Researcher: A proline juts from the start of a helix on my target, a DUF1330 domain-containing protein from Streptomyces.

The target sequence is: MMRTSGLVPTPEQAAGLLAGEGSGEIVMVNLLKFSDRPEEYGRYEELVRERLADVGAELRWVGLVEHLVVGDPALDGWDAVALVAYPSKEAFTKMVTSGQYQEAAGYRDRGLAATVLLCCTGREGAR

The starting minibinder, 86 residues long, is: RKKLSPERKEEIREMYEEALEEYEKTGDEEPFEEFLDELAAFVDEYSDDPNGEPISTIIERLKERFGDKLTPKKAAKALMLVLFLQ

Here is the predicted structure of the unmutated complex.
Amino acid sequence: MMRTSGLVPTPEQAAGLLAGEGSGEIVMVNLLKFSDRPEEYGRYEELVRERLADVGAELRWVGLVEHLVVGDPALDGWDAVALVAYPSKEAFTKMVTSGQYQEAAGYRDRGLAATVLLCCTGREGAR
Amino acid sequence: RKKLSPERKEEIREMYEEALEEYEKTGDEEPFEEFLDELAAFVDEYSDDPNGEPISTIIERLKERFGDKLTPKKAAKALMLVLFLQ
Repeated sequence: MMRTSGLVPTPEQAAGLLAGEGSGEIVMVNLLKFSDRPEEYGRYEELVRERLADVGAELRWVGLVEHLVVGDPALDGWDAVALVAYPSKEAFTKMVTSGQYQEAAGYRDRGLAATVLLCCTGREGAR
Repeated sequence: RKKLSPERKEEIREMYEEALEEYEKTGDEEPFEEFLDELAAFVDEYSDDPNGEPISTIIERLKERFGDKLTPKKAAKALMLVLFLQ
């Protein structure tokens, strides 16, 4: 049985995010596996919308996973993908540590069984 | 070990916000050093790490992981991500 992910970062994962240079735009790629209470995640989405706006972040895209086309079948089971752009890592951190976000965060915790969060930067000139 | 209560988490968040406010006024990272020292001095009975490690150990792992790249501001922010990103 393969581990998928935790719901919180390890100290090493958090340190790695913040050790890098750069204050430019990032895109957080969220892989989401809903718990038996997906409506809780829906409530989180409603509440977090204003928190994203507060820090200049933008929900760029949300998609529902239809099928695993390539990959280890043990990694199947993701329900959704969300792409959220933040103007900087600082903006992301500011949102997460705000008291207003913490009210929403409980809904996220109850609505997810697993998640992966990847911090990505764009490639200049990608084709 | 005890899981952080909502009241304790809010206390930690407020301490962080005070450090951030002072940093934003002065540009000095000393408030983040003080924040980390205060949390490290809390008793080892609290943990919000899924592996059950105390908060003081989480702070030590952050300090060891960064080596000479660590600044007090980055360390404090990383701790906040560990405790509050959820």

Modeller: That proline is Pro11, which the binder's third and fourth helices surround. The site also includes the alanines beyond it and a second stretch from Glu90 to Gln102. All structures and binding outcomes here are computed, and none has been measured.

Researcher: I'm deciding whether to order Tyr16Met, in the binder's first helix. Is it predicted to bind better or worse than the starting sequence?

Modeller: Far worse. Tyr16 rests against target Thr97, and with methionine the binder has no reliable placement. The ring may support that contact or the binder's own fold.

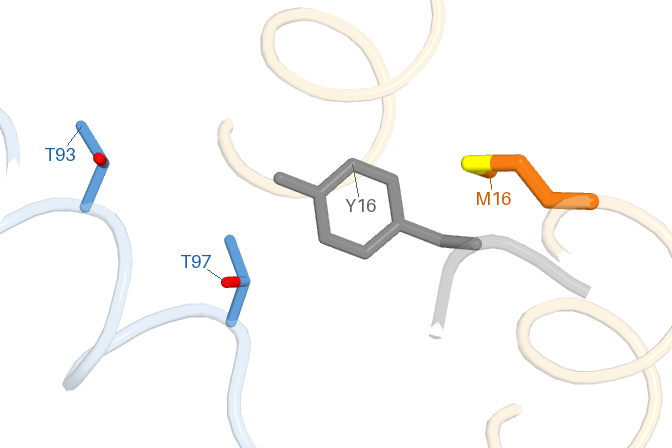
Tyr16Met near target Thr93 and Thr97, with the old side chain gray, the new one orange and target residues blue. The close-ups each come from a single predicted structure, whose polar contacts are dashed; only those that persist from model to model count as bonds in the text.

Researcher: Does Leu85Val, in the fourth helix, sacrifice binding strength?

Modeller: Yes, predicted strength falls. Leucine reaches target Pro9, Phe92 and Val96, while the shorter valine misses Phe92. Binder Leu81 also loses target Val96, so valine probably fits this hydrophobic patch less well.

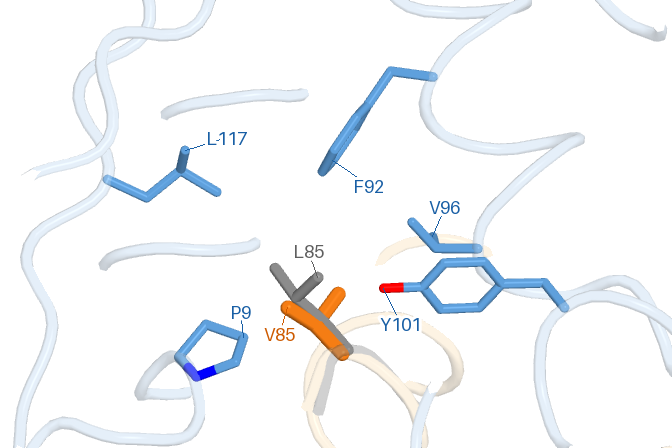
Leu85Val with target Pro9, Phe92 and Val96.

Researcher: True or false: Leu85Gln would outperform the starting sequence.

Modeller: True, by prediction, and it becomes the parent sequence, the best so far and the basis for further mutations. Glutamine gives up leucine's patch for target Val8. The binder shifts, its Lys9 hydrogen bonding to Gln102 and its Leu62 meeting Glu12 and Ala15. The gain may come from this repositioning.

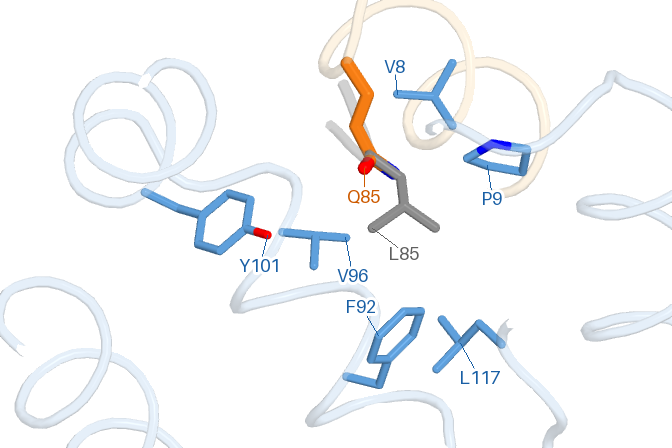
Leu85Gln with target Val8, Pro9, Phe92 and Val96.

Researcher: How does Pro6Glu, in the first helix, fare against the parent sequence?

Modeller: About equally in the prediction, so it is not kept. Proline has no lasting target contact, whereas glutamate touches Gln102. That peripheral contact apparently adds little.

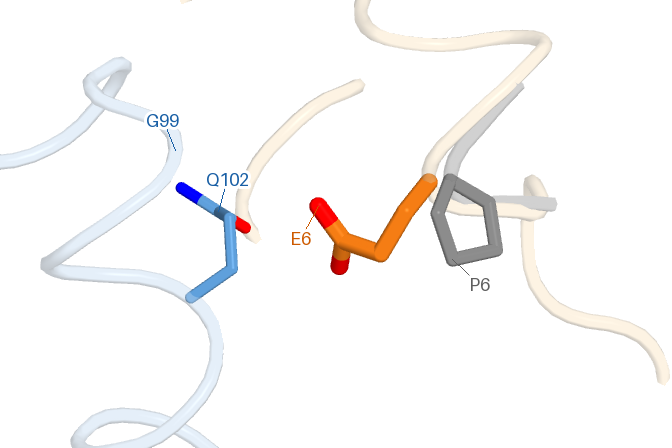
Pro6Glu with target Gly99 and Gln102.

Researcher: Following Lys77Tyr and Gln85Leu, both in the fourth helix, how does the design compare?

Modeller: It is predicted to bind worse. Tyrosine lies against target Leu18, Glu90 and Thr93, which lysine only grazes, and leucine regains its patch. But the binder shifts, losing hydrogen bonds from its Lys9 to Gln102 and its Arg13 to the Thr97 backbone. Restoring leucine could explain the drop, so tyrosine's effect is unclear.

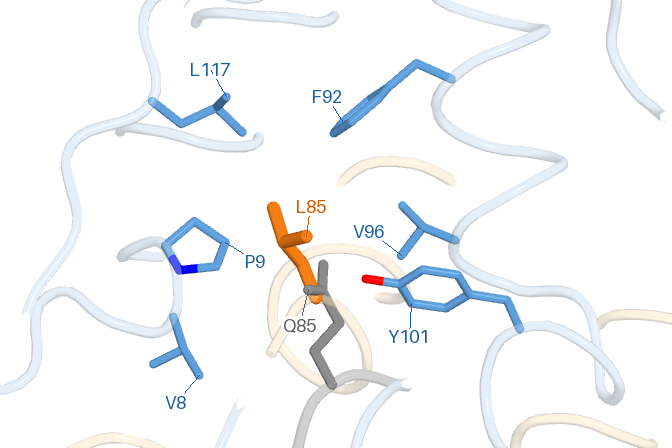
Gln85Leu with target Val8, Pro9, Phe92 and Val96.

Researcher: Does Leu70Met, in the loop before the fourth helix, weaken the interaction?

Modeller: Yes, the modelled interaction weakens. Methionine keeps leucine's contact with target Ala15 and adds Ala19, but binder Arg13 loses its hydrogen bond to Thr97. The local contacts don't explain the drop.

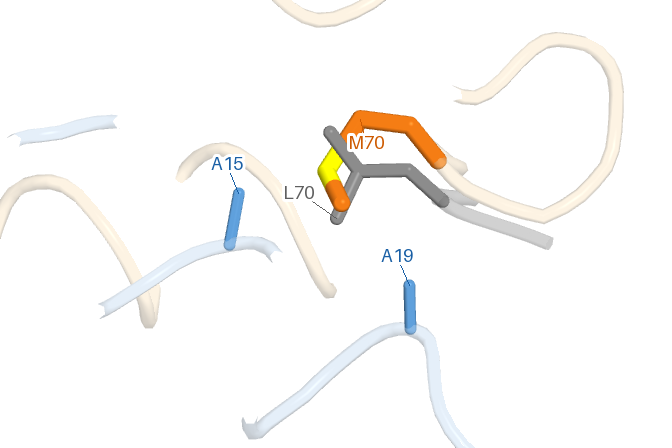
Leu70Met with target Ala15 and Ala19.

Researcher: Should I expect better or worse binding if I order Phe66Leu, in the third helix?

Modeller: Expect worse. Phenylalanine covers target Ala15, Gly16 and Ala19, while leucine holds no contact and the binder moves. Those small residues leave a flat surface that probably suits a broad ring.

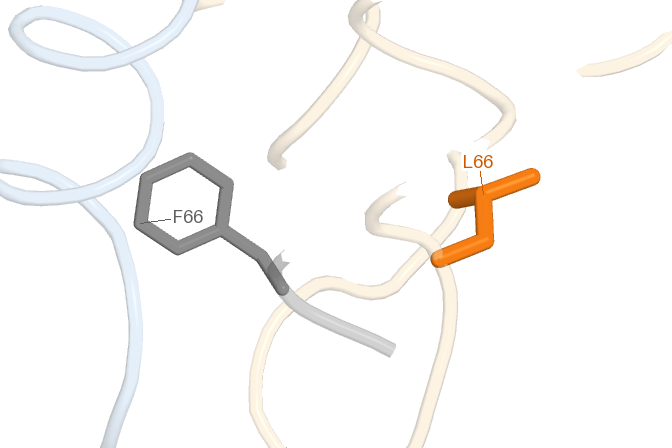
Phe66Leu, with the old binder laid onto the new pose and no target residue close enough to draw.

Researcher: Does Glu53Ile, in the loop before the third helix, cost binding strength?

Modeller: Yes, it is predicted to. Glu53 makes a backbone-to-backbone hydrogen bond with target Met1, which disappears with isoleucine as the pose shifts. A side chain branching so near the backbone may change the loop's shape.

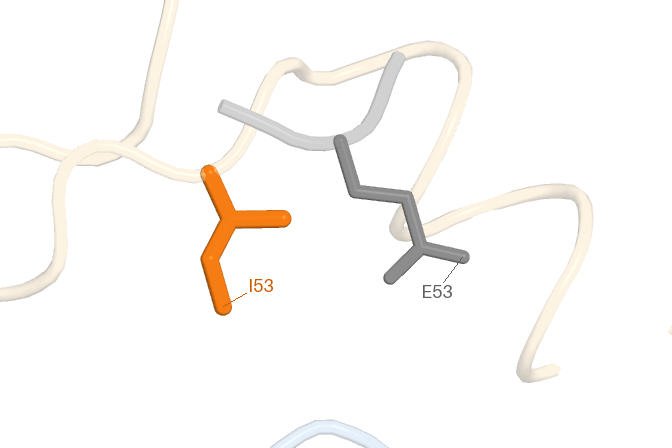
Glu53Ile, with the old binder laid onto the new pose and no target residue close enough to draw.

Researcher: True or false: Lys77Glu with Gln85Met would beat the parent sequence.

Modeller: True, as modelled, and both mutations carry forward. Glutamate settles against target Thr93, which lysine only brushes. Methionine trades glutamine's Val8 contact for Pro9, Phe92 and Val96, with a backbone hydrogen bond to Arg108. A flexible hydrophobic chain plausibly suits this patch, though this design cannot separate the two mutations.

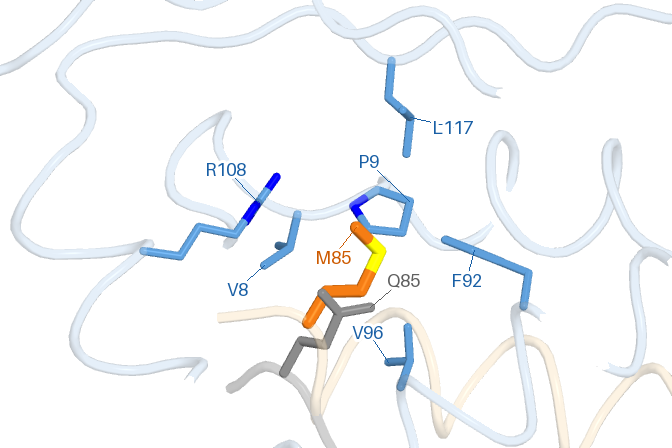
Gln85Met with target Val8, Pro9, Phe92, Val96 and Arg108.

Researcher: How does Arg65Val, in the third helix, fare?

Modeller: It fares worse in the prediction. Arginine lies along target Glu12, while valine makes no stable contact, and binder Leu62 loses Glu12 and Ala15. A long, positive side chain likely suits that acidic neighbor.

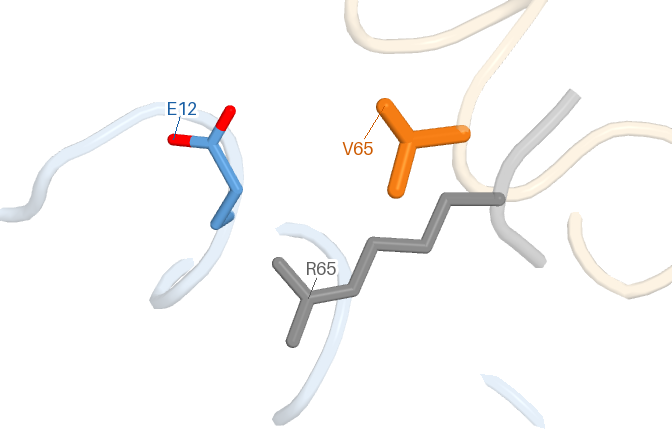
Arg65Val with target Glu12.

Researcher: And following Arg65Asn, how does binding compare with the parent sequence?

Modeller: Predicted binding is worse. Asparagine hydrogen bonds to target Glu12, yet binder Leu62 loses the same contacts as with valine. A short, neutral side chain seems unable to replace arginine's reach or charge.

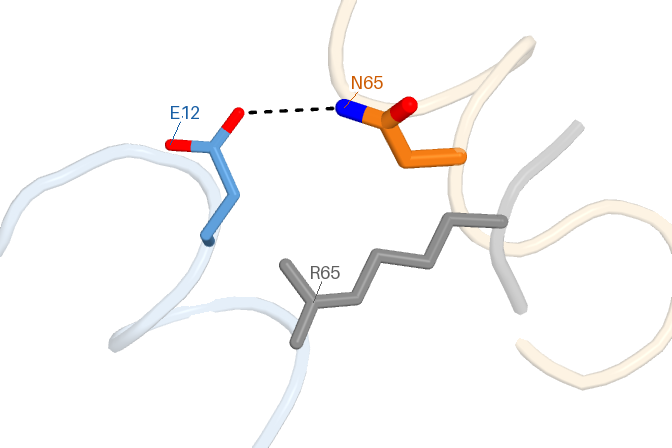
Arg65Asn with target Glu12.

Researcher: Does Phe84Ile, in the fourth helix, weaken the interaction?

Modeller: No, the computed interaction tightens, making this the parent sequence. Phenylalanine contacts target Val96 and Gln102, whereas isoleucine sits against Thr97. The binder shifts, its Arg13 regaining the hydrogen bond to the Thr97 backbone and its Lys73 forming a salt bridge with Glu90. The smaller side chain may permit better seating, although binder Glu77 now lies near the like-charged Glu90.

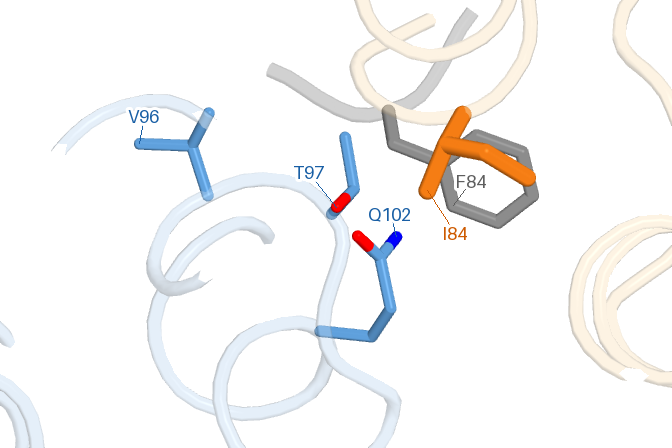
Phe84Ile with target Val96, Thr97 and Gln102.

Researcher: I'm considering ordering Met85Gln in this background. Better or worse?

Modeller: Worse, by prediction. Methionine now spans target Val8, Pro9 and Val96, while glutamine keeps only Val8, and binder Lys73 loses its salt bridge. Methionine thus outranks glutamine here, and glutamine outranks leucine in the starting background. The position may prefer a chain with no early branch, ideally a hydrophobic one.

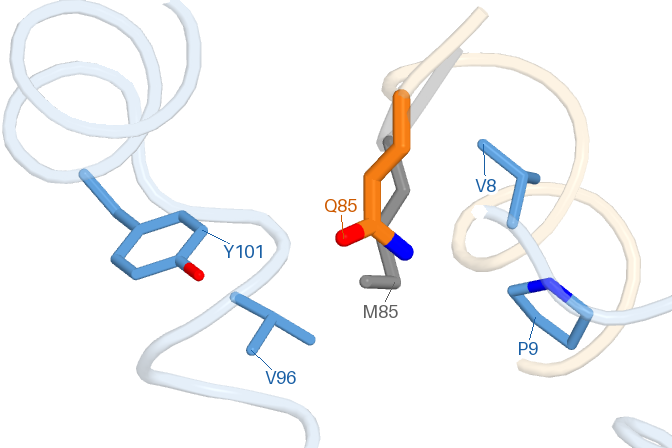
Met85Gln with target Val8, Pro9 and Val96.

Researcher: Does Glu18Lys, in the binder's first helix, sacrifice strength?

Modeller: No, predicted strength is preserved, and the parent sequence stays. Neither side chain engages the target, which probably explains why reversing the charge matters so little.

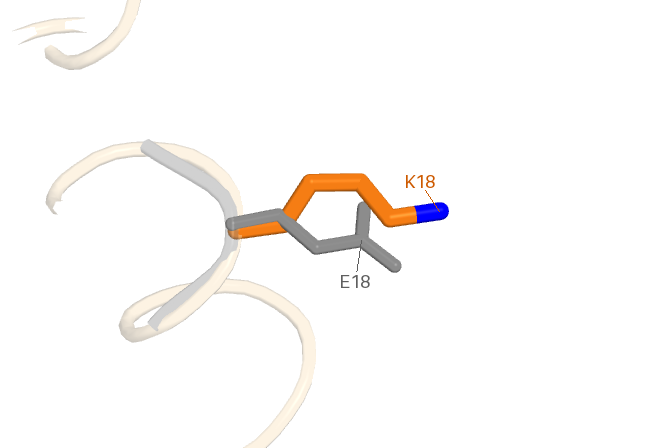
Glu18Lys, with no target residue close enough to draw.

Researcher: True or false: Val82Ile, in the fourth helix, with Met85Gln would outperform the parent sequence.

Modeller: False, it is predicted to do far worse. Valine touches target Pro11, and isoleucine extends to Thr10 and Ala14 as well, while glutamine retains only Val96. The drop exceeds that of Met85Gln alone, suggesting that the extra bulk crowds the proline.

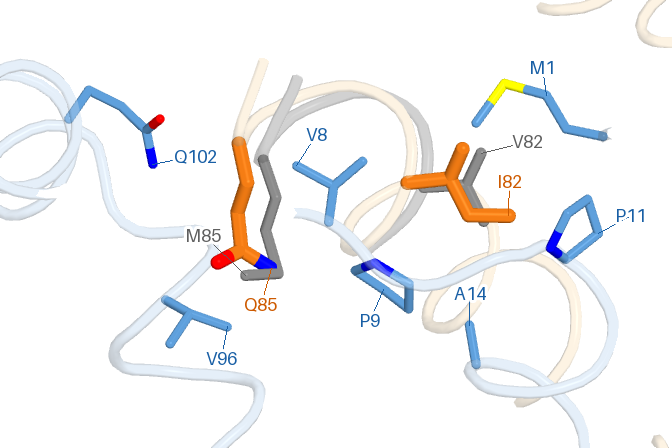
Val82Ile and Met85Gln with target Val8, Pro9, Pro11, Ala14 and Val96.

Researcher: How does Gln86Arg, at the binder's C-terminus, fare?

Modeller: It fares worse as modelled. Arginine makes fuller contact with target Val8 than glutamine does, but the salt bridge from binder Lys73 to Glu90 disappears. The contacts leave the link between those changes unexplained.

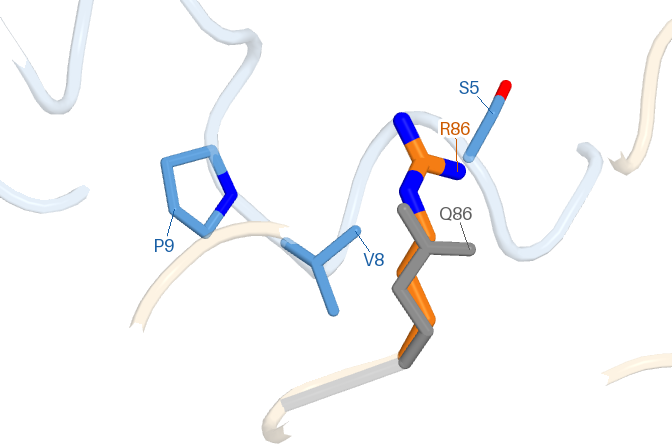
Gln86Arg with target Ser5, Val8 and Pro9.

Researcher: Following Arg65Lys with Met85Gln, how does the design compare?

Modeller: It is expected to bind worse. Lysine skims target Glu12, just as arginine does in this pose, while glutamine loses Pro9 and Val96. The outcome resembles Met85Gln alone, so there is no clear verdict on lysine.

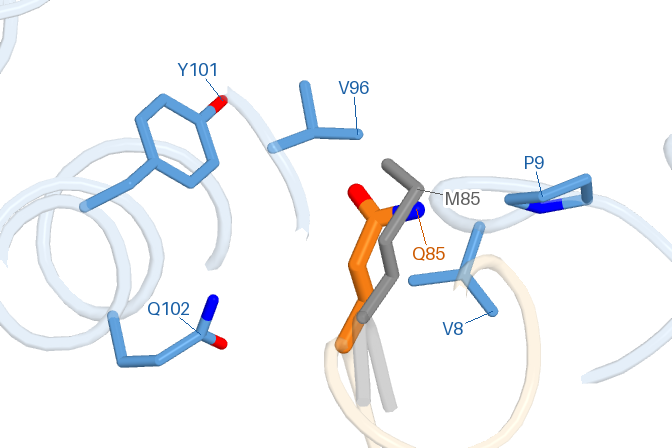
Met85Gln with target Val8, Pro9 and Val96.

Researcher: Does Arg61Tyr, in the third helix, weaken the interaction?

Modeller: Yes, the prediction weakens sharply. Arginine forms a salt bridge with target Glu12. Tyrosine lies against Pro11 and Glu12 without pairing the charge, and binder Leu62 loses contact with both. The ring probably displaces useful packing as well as removing the salt bridge.

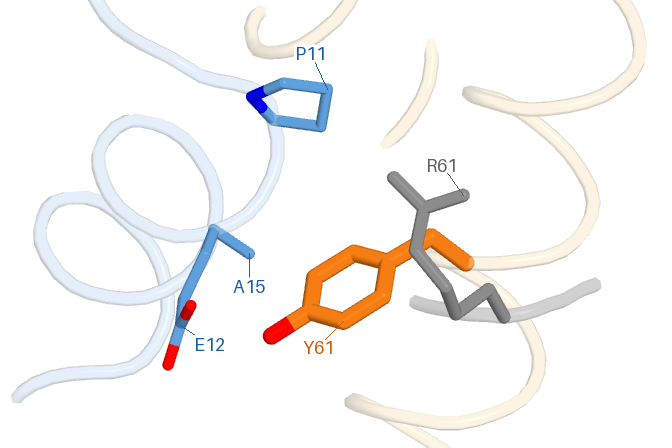
Arg61Tyr with target Pro11, Glu12 and Ala15.

Researcher: Which design is best overall?

Modeller: The one carrying Lys77Glu, Phe84Ile and Leu85Met. It is predicted to bind far better than the start, with a confidently modelled interface.

Its sequence is: RKKLSPERKEEIREMYEEALEEYEKTGDEEPFEEFLDELAAFVDEYSDDPNGEPISTIIERLKERFGDKLTPKKAAEALMLVLIMQ

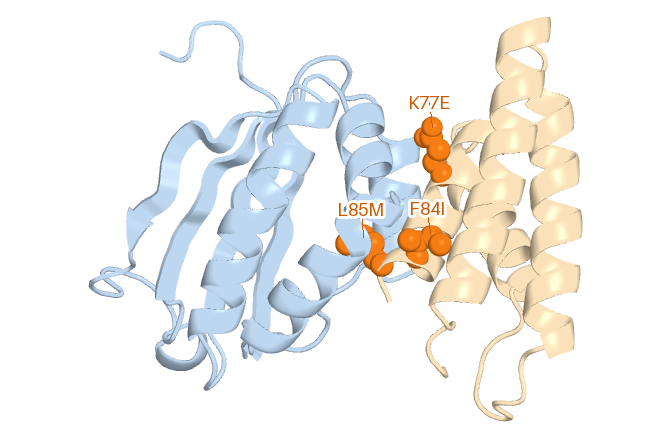
The final complex, with the target pale blue, the binder pale orange and side chains that differ from the start as orange spheres.

Researcher: What does this target want from a binder?

Modeller: The predictions favor a close hydrophobic fit around target Pro11, supplied by binder Ile58, Leu62 and Val82, with the ring of Phe66 over the flat Ala15, Gly16 and Ala19 surface. Target Glu12 appears to want positive partners, especially binder Arg61, with Arg65 alongside.

On the fourth helix, they favor flexible methionine at 85 against target Val8, Pro9 and Val96, and compact isoleucine at 84 against Thr97. Binder Arg13's hydrogen bond to the Thr97 backbone and Lys73's salt bridge with Glu90 accompany the best pose, though neither residue is tested directly, and Glu77's own contribution is unresolved.

They argue against extra bulk at binder position 82, tyrosine at 61, short neutral residues at 65 and early branching at 85, and for keeping Tyr16, Glu53, Leu70 and Gln86. Added contact alone is a poor guide, since several mutations touch more of the target yet lower predicted binding.